# Tuning a minibinder against a putative Se/S carrier protein-like domain

The target is a putative Se/S carrier protein-like domain-containing protein from Clostridiaceae.

Target sequence: MDIYYVITFQNTHGAISGESILKNNNIKVEIMPTPTVITKSCGISIKIETEFIEQVKSLVEKGELVIKNIYEKSGTGYKTYTI

Starting binder: NNLPMSEKEYKIIKEKVSEVMKVLAPYLKSDEVVEWAYDQFLSIASKYPFKVAEKAIEKLEKKVKKEVKHMLTPTELLHLFAYAEDLLEEEAAQ

Predicted structure:
């Protein structure tokens, strides 16, 4: 079963800043539409593979990466990933 | 529905976003990306009053016609979404 994470942002500029910070930390970034089950309106999200999630968590805790939420995708569902 | 414009005005905004997409679509890698960009521009613009949205979309179309000359990367498309948001905020502040 493949698990990955979806990072959501408050706005487009937040997503741009987040992408830059993640890339500067050598984290693989995949820009994607926010899944409609998470939000009814269109949004911008970043997919993060499992190998990077602990590094992402550390960046958020240090205040270096600013995000809205992280969701864990497992099978057909999403659940909020608590930091 | 909590849109800041009438249904008739919203239809006009959809048409104007479609006109932007006619110019932009040849530079996007797939129909899925085209649909995403359309939905994103429409979502961004529909948060503003009609006159603000109309004016900002017209400026966006001019930028796309003038400056988009190559296939856009996902990062470049993201920057174009941000440009559109900035135009809307700027017009709303007028």
């Amino acid at each position: 079963m493949d698990i990955y994470y979806v990072i959501t942002f408050q706005n487009t500029h937040g997503a741009i800043s987040g992408e830059s910070i993640l890339k500067n930390n050598n984290i693989k970034v995949e820009i994607m539409p926010t899944p409609t089950v998470i939000t009814k309106s269109c949004g911008i999200s970043i997919k993060i593979e499992t190998e990077f999630i602990e590094q992402v968590k550390s960046l958020v805790e240090k205040g270096e990466l600013v995000i809205k939420n992280i969701y864990e995708k497992s099978g057909t569902g999403y659940k909020t990933y608590t930091i | 529905n909590n849109l800041p414009m009438s249904e008739k005005e919203y239809k006009i905004i959809k048409e104007k976003v479609s006109e932007v997409m006619k110019v932009l679509a040849p530079y996007l890698k797939s129909d899925e990306v085209v649909e995403w960009a359309y939905d994103q521009f429409l979502s961004i613009a529909s948060k503003y009053p009609f006159k603000v949205a109309e004016k900002a979309i017209e400026k966006l179309e001019k930028k796309v016609k003038k400056e988009v000359k190559h296939m856009l990367t996902p990062t470049e498309l993201l920057h174009l979404f941000a440009y559109a948001e900035d135009l809307l905020e700027e017009e709303a502040a007028q």

Every structure and binding effect described here is computed, not measured.

## 1. H79F + E85R

Is the H79F + E85R variant predicted to bind the target more strongly?

Result: No, it appears to bind far more weakly, and no reliable complex emerges. In the starting binder, helix 4 rests H79 against target I16, while E85 hydrogen-bonds to target T12. Phenylalanine removes histidine's polarity, and arginine replaces a hydrogen-bond acceptor with a long, positive donor. Either could be responsible.

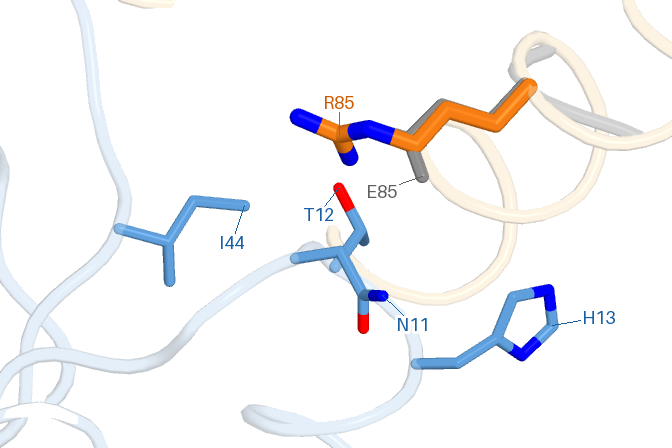
E85R overlaid on the earlier pose near target T12 and H13, with the old side chain gray, the new one orange and target residues blue. Each close-up shows one of several predicted models, with close polar atoms joined by dashes; the description keeps to bonds found in a majority of the models.

## 2. L78E + F81L + E85D

Does L78E + F81L + E85D leave binding intact?

Result: No, it severely impairs predicted binding. Binder L78 normally nestles among target A15, I16 and I44, and F81 also meets I44. Burying a charge there is probably costly, though the smaller residues at 81 and 85 may also fall short of their partners.

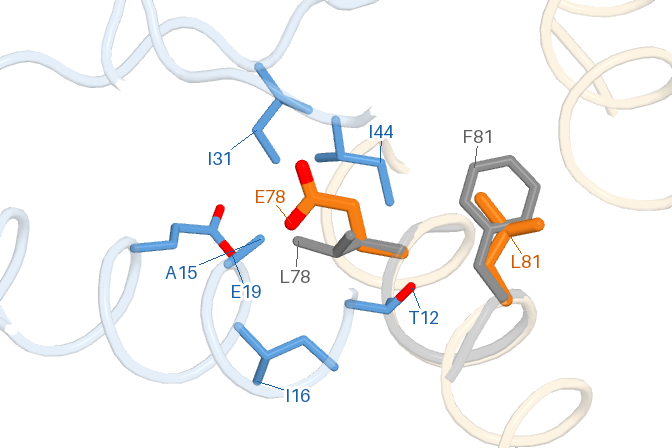
L78E and F81L overlaid on the earlier pose near target A15, I16 and I44.

## 3. L78F + H79L

Would L78F + H79L tighten or loosen the grip on the target?

Result: Loosen it sharply, the prediction says, leaving no trustworthy pose. Both original side chains touch target I16. Their replacements are hydrophobic, which suggests that this patch needs a particular shape as well as a greasy surface.

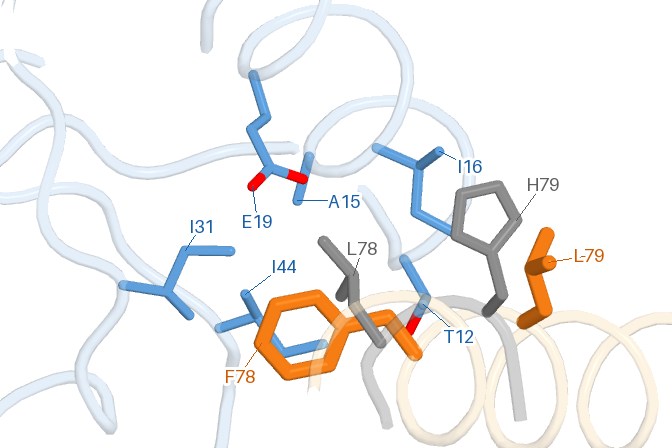
L78F and H79L beside target A15, I16 and I44.

## 4. S43T + F81Q + E85D

Is S43T + F81Q + E85D predicted to strengthen binding?

Result: No, binding appears much weaker. Binder S43, on helix 2, only grazes target S41 and C42. Likelier culprits are the polar glutamine facing target I44 and the shorter acid, which may not reach target T12.

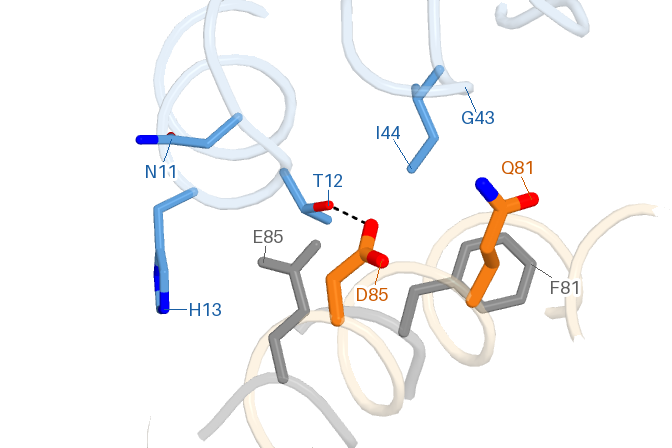
E85D and F81Q near target T12, H13 and I44.

## 5. D31E + I44K

Does D31E + I44K leave binding intact?

Result: Yes, and it improves predicted binding, making this the best design so far. Binder I44 had no lasting contact, whereas lysine's long, amine-tipped chain reaches target T12 and forms a hydrogen bond. Binder E85 gives up its own bond to T12, and W36 gains contact with target I44. Position 31 stays off the interface, so lysine is the more plausible contributor, although it is not tested alone.

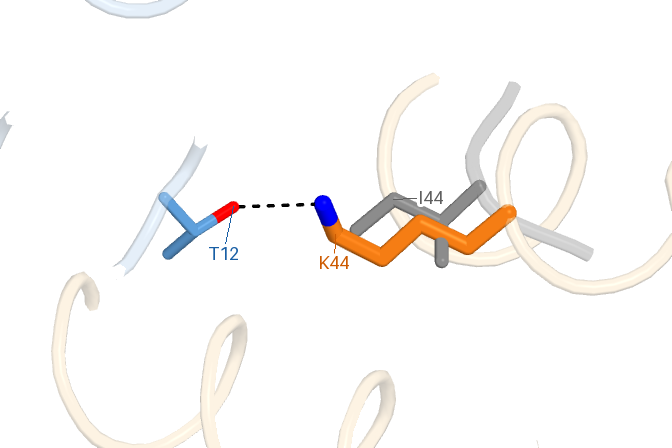
I44K beside target T12.

## 6. W36M + K44N + T75K

Would W36M + K44N + T75K tighten or loosen the grip?

Result: Neither, likely, in the model, so these mutations are not kept. Methionine retains tryptophan's contact with target M32 and P33 and adds I31, but loses I44 and a hydrogen bond to the G43 backbone. Binder N44 lets go of target T12, which binder E85 picks up again. K75 trades threonine's hydrogen bonds to target E19 and K23 for a salt bridge to E19 and a bond to S20. Gains and losses may cancel.

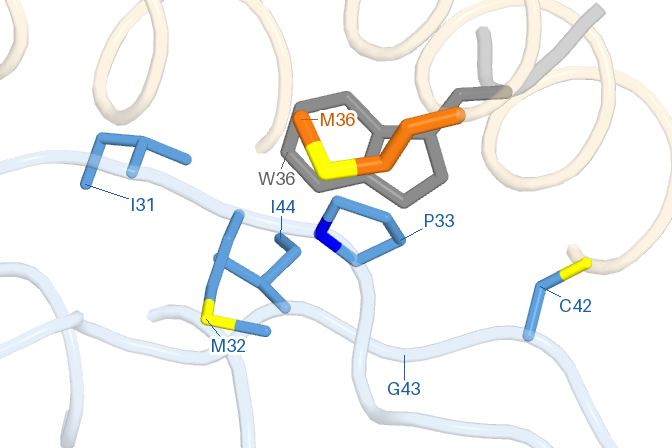
W36M near target I31, M32, P33 and G43.

## 7. Q40Y + K44R + L78R

Is the Q40Y + K44R + L78R variant predicted to bind more strongly?

Result: No, it appears far weaker, with no dependable placement on the target. Arginine at 78 brings charge to the hydrophobic patch, as glutamate did. Tyrosine could also crowd target C42 and I44, where binder Q40 sits, and R44 may not reproduce lysine's bond to target T12.

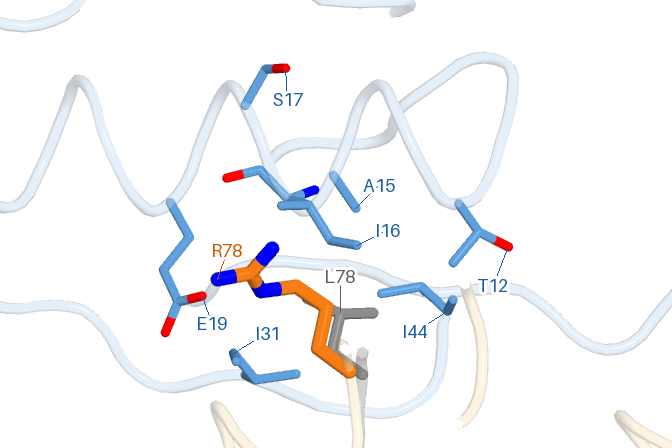
L78R overlaid on the earlier pose near target A15, I16 and I44.

## 8. V33E + E76D

Does V33E + E76D leave binding intact?

Result: Yes, predicted binding is essentially untouched, and the best design so far stands. Neither position holds a persistent contact before or after mutation, which probably explains the tolerance. Binder W36 gains contact with target I31, to no clear benefit.

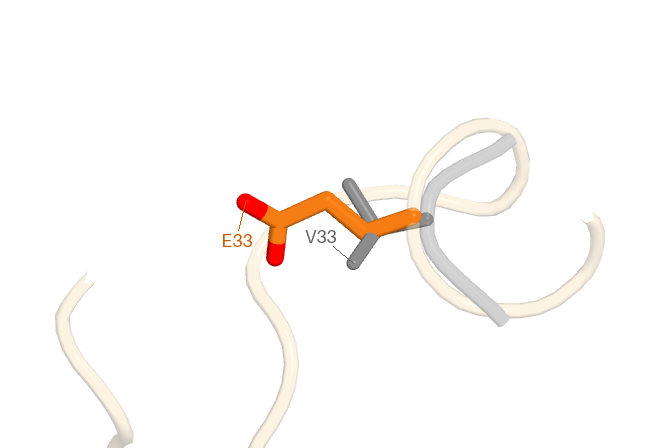
V33E, with no target residue close enough to draw.

## 9. D39M + H79Y + F81M

Would D39M + H79Y + F81M tighten or loosen the grip?

Result: Loosen it greatly, according to the model. The original binder residues lie against target C42, I16 and I44, respectively. Tyrosine may be too bulky at 79, and flexible methionine may poorly imitate a flat ring at 81. Without a credible complex, the causes cannot be separated.

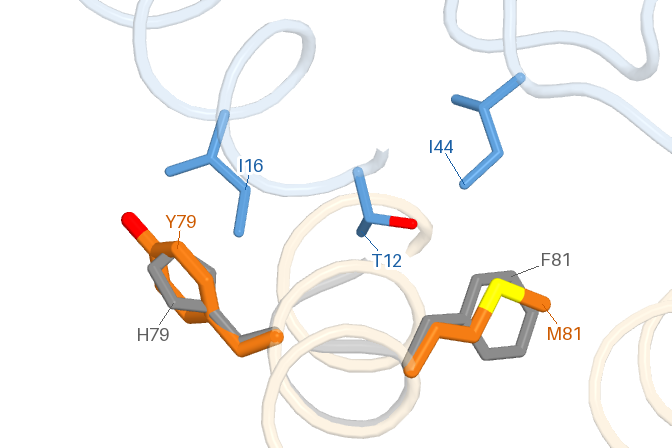
F81M and H79Y near target I16 and I44.

## 10. L78A + F81Y + A82G

Is L78A + F81Y + A82G predicted to strengthen binding?

Result: No, binding appears far weaker. Alanine removes most of the side chain covering target A15, I16 and I44, while tyrosine adds a hydroxyl near I44. Binder A82 only brushes the target, but glycine there could destabilize helix 4.

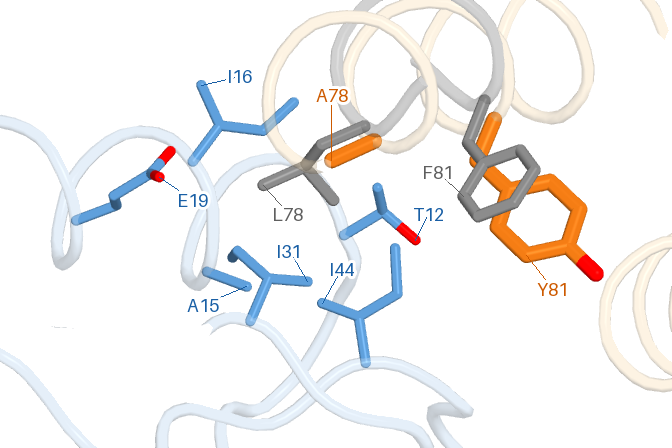
L78A and F81Y near target A15, I16 and I44.

## 11. F81H + A82T + E85K

Does F81H + A82T + E85K leave binding intact?

Result: No, it badly impairs modelled binding. Histidine offers target I44 a smaller, more polar ring. Binder A82 and E85 make only glancing contact around target T12 and H13 at this stage, but a branched side chain or reversed charge could still fit poorly there.

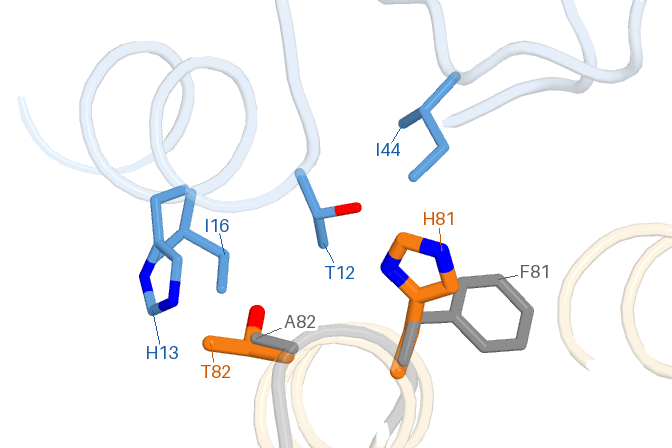
F81H and A82T overlaid on the earlier pose near target T12, H13, I16 and I44.

## 12. D39S + Q40M + E85M

Would D39S + Q40M + E85M tighten or loosen the grip?

Result: Loosen it considerably, in the prediction. Binder D39 and Q40 lean on target C42, with Q40 also touching I44, and E85 lies near T12. Removing two acids and an amide may strip away useful polar groups, though the earlier contacts do not clearly explain so large a drop.

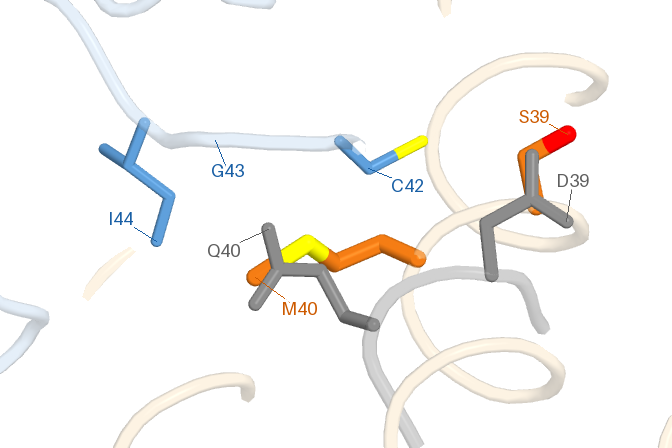
Q40M and D39S beside target C42, G43 and I44.

## 13. W36F + K47A + P74I

Is the W36F + K47A + P74I variant predicted to bind more strongly?

Result: Yes, it appears to bind more strongly and becomes the best design so far. F36 covers target I31 and P33, giving up tryptophan's contacts with M32, I44 and the G43 backbone. Binder Q40 now hydrogen-bonds to that backbone, and binder S43 to the backbone of target C42. The smaller ring may let helix 2 settle against this loop.

Binder I74 touches target I31, as proline did, and position 47 stays clear. Binder T75 loses its bond to target K23, and L78 its contact with target A15. No single mutation can be credited.

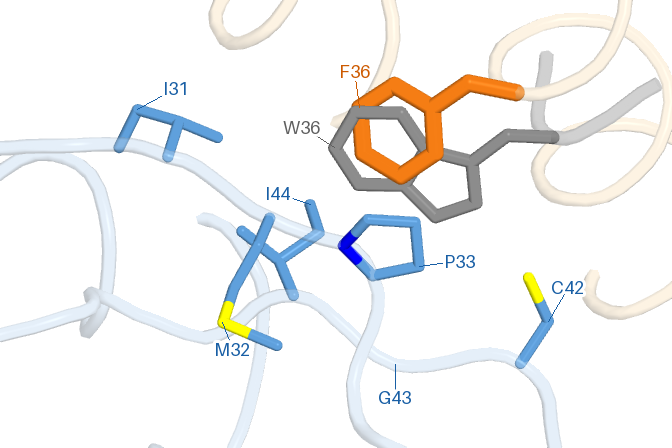
W36F near target I31, P33 and G43.

## 14. F36N + F81G + E85P

Does F36N + F81G + E85P leave binding intact?

Result: No, predicted binding falls steeply. The binder loses the rings covering target I31, P33 and I44, along with the glutamate that has regained its hold on target T12. Glycine and proline may also disrupt helix 4 itself.

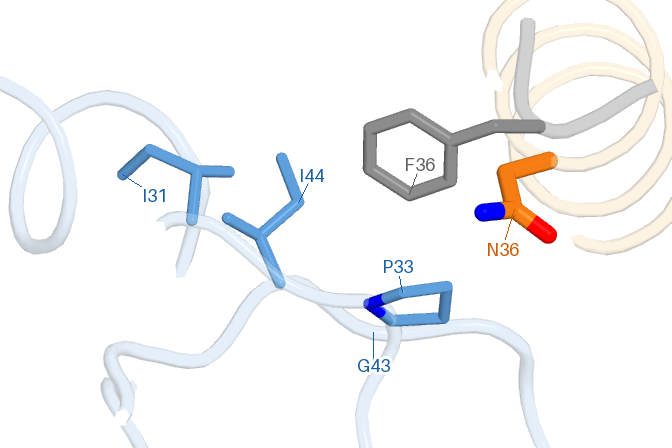
F36N overlaid on the earlier pose near target I31 and P33.

## 15. Q40K + H79N + A82K

Would Q40K + H79N + A82K tighten or loosen the grip?

Result: Loosen it drastically, the model suggests. Binder Q40 hydrogen-bonds to the target backbone at C42 and G43, and lysine cannot both donate and accept as an amide does. N79 offers target I16 less surface, while K82 probably crowds target T12 and H13, where alanine now fits closely.

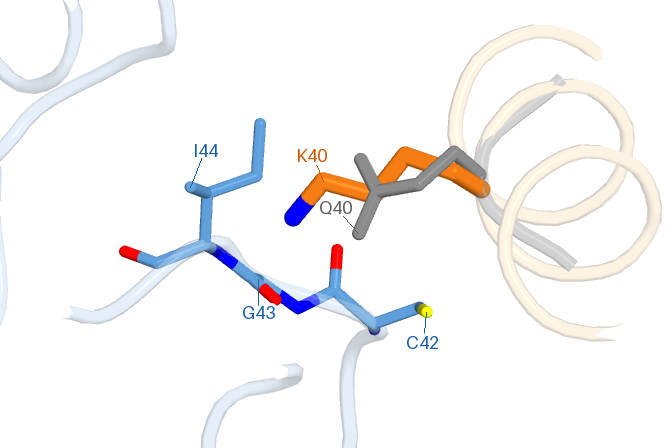
Q40K overlaid on the earlier pose near target C42, G43 and I44.

## 16. V33E + S43G + E58K

Is V33E + S43G + E58K predicted to strengthen binding?

Result: Yes, binding appears stronger, and these mutations are kept. Binder G43 loses serine's hydrogen bond and only skims target C42, but neighboring K44 now rests against that cysteine. Removing the side chain may allow a closer approach. Binder positions 33 and 58, the latter on helix 3, make no sustained contact, so the contacts only partly explain the gain.

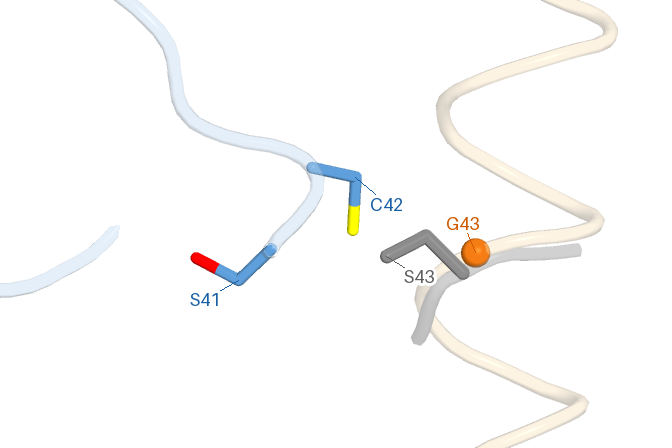
S43G beside target S41 and C42.

## What this target wants

Design 16 is the best overall, with a confidently modelled interface and far stronger predicted binding than the start. It carries D31E + V33E + W36F + S43G + I44K + K47A + E58K + P74I.

Final binder: NNLPMSEKEYKIIKEKVSEVMKVLAPYLKSEEEVEFAYDQFLGKASAYPFKVAEKAIKKLEKKVKKEVKHMLTITELLHLFAYAEDLLEEEAAQ

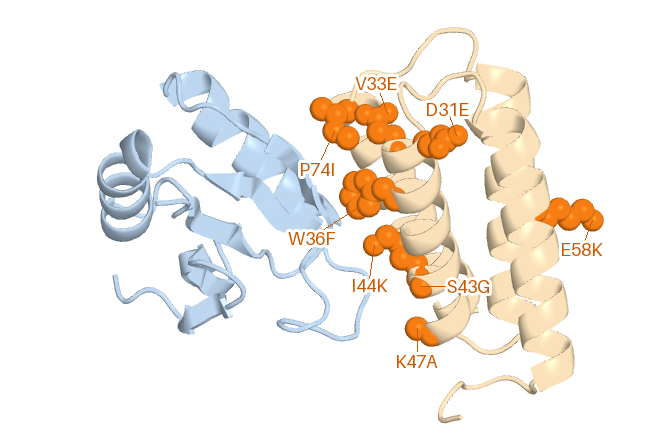
The final complex, with the target pale blue, the binder pale orange and the mutated side chains as orange spheres.

The predictions favor a hydrophobic center on helix 4: leucine at 78 against target I16, I31 and I44, phenylalanine at 81 against I44, and histidine at 79 alongside I16. A small alanine at 82 fits beside target T12 and H13. Around this center, binder T75, E85 and D86 hydrogen-bond to target E19, T12 and H13, respectively.

On helix 2, they favor a hydrophobic residue at 36 over target I31, M32 and P33, with binder I74 from helix 4 also covering I31. Glutamine at 40 bonds to the target's C42 and G43 backbone, glycine at 43 leaves room, and lysine at 44 reaches target T12.

They argue against charge or size changes at 78, replacing the ring at 81, bulk at 82 and helix breakers in helix 4. Every design altering 39, 40, 78, 79, 81, 82 or 85 is predicted to bind far more weakly, although each combines mutations, so no individual substitution is proven harmful.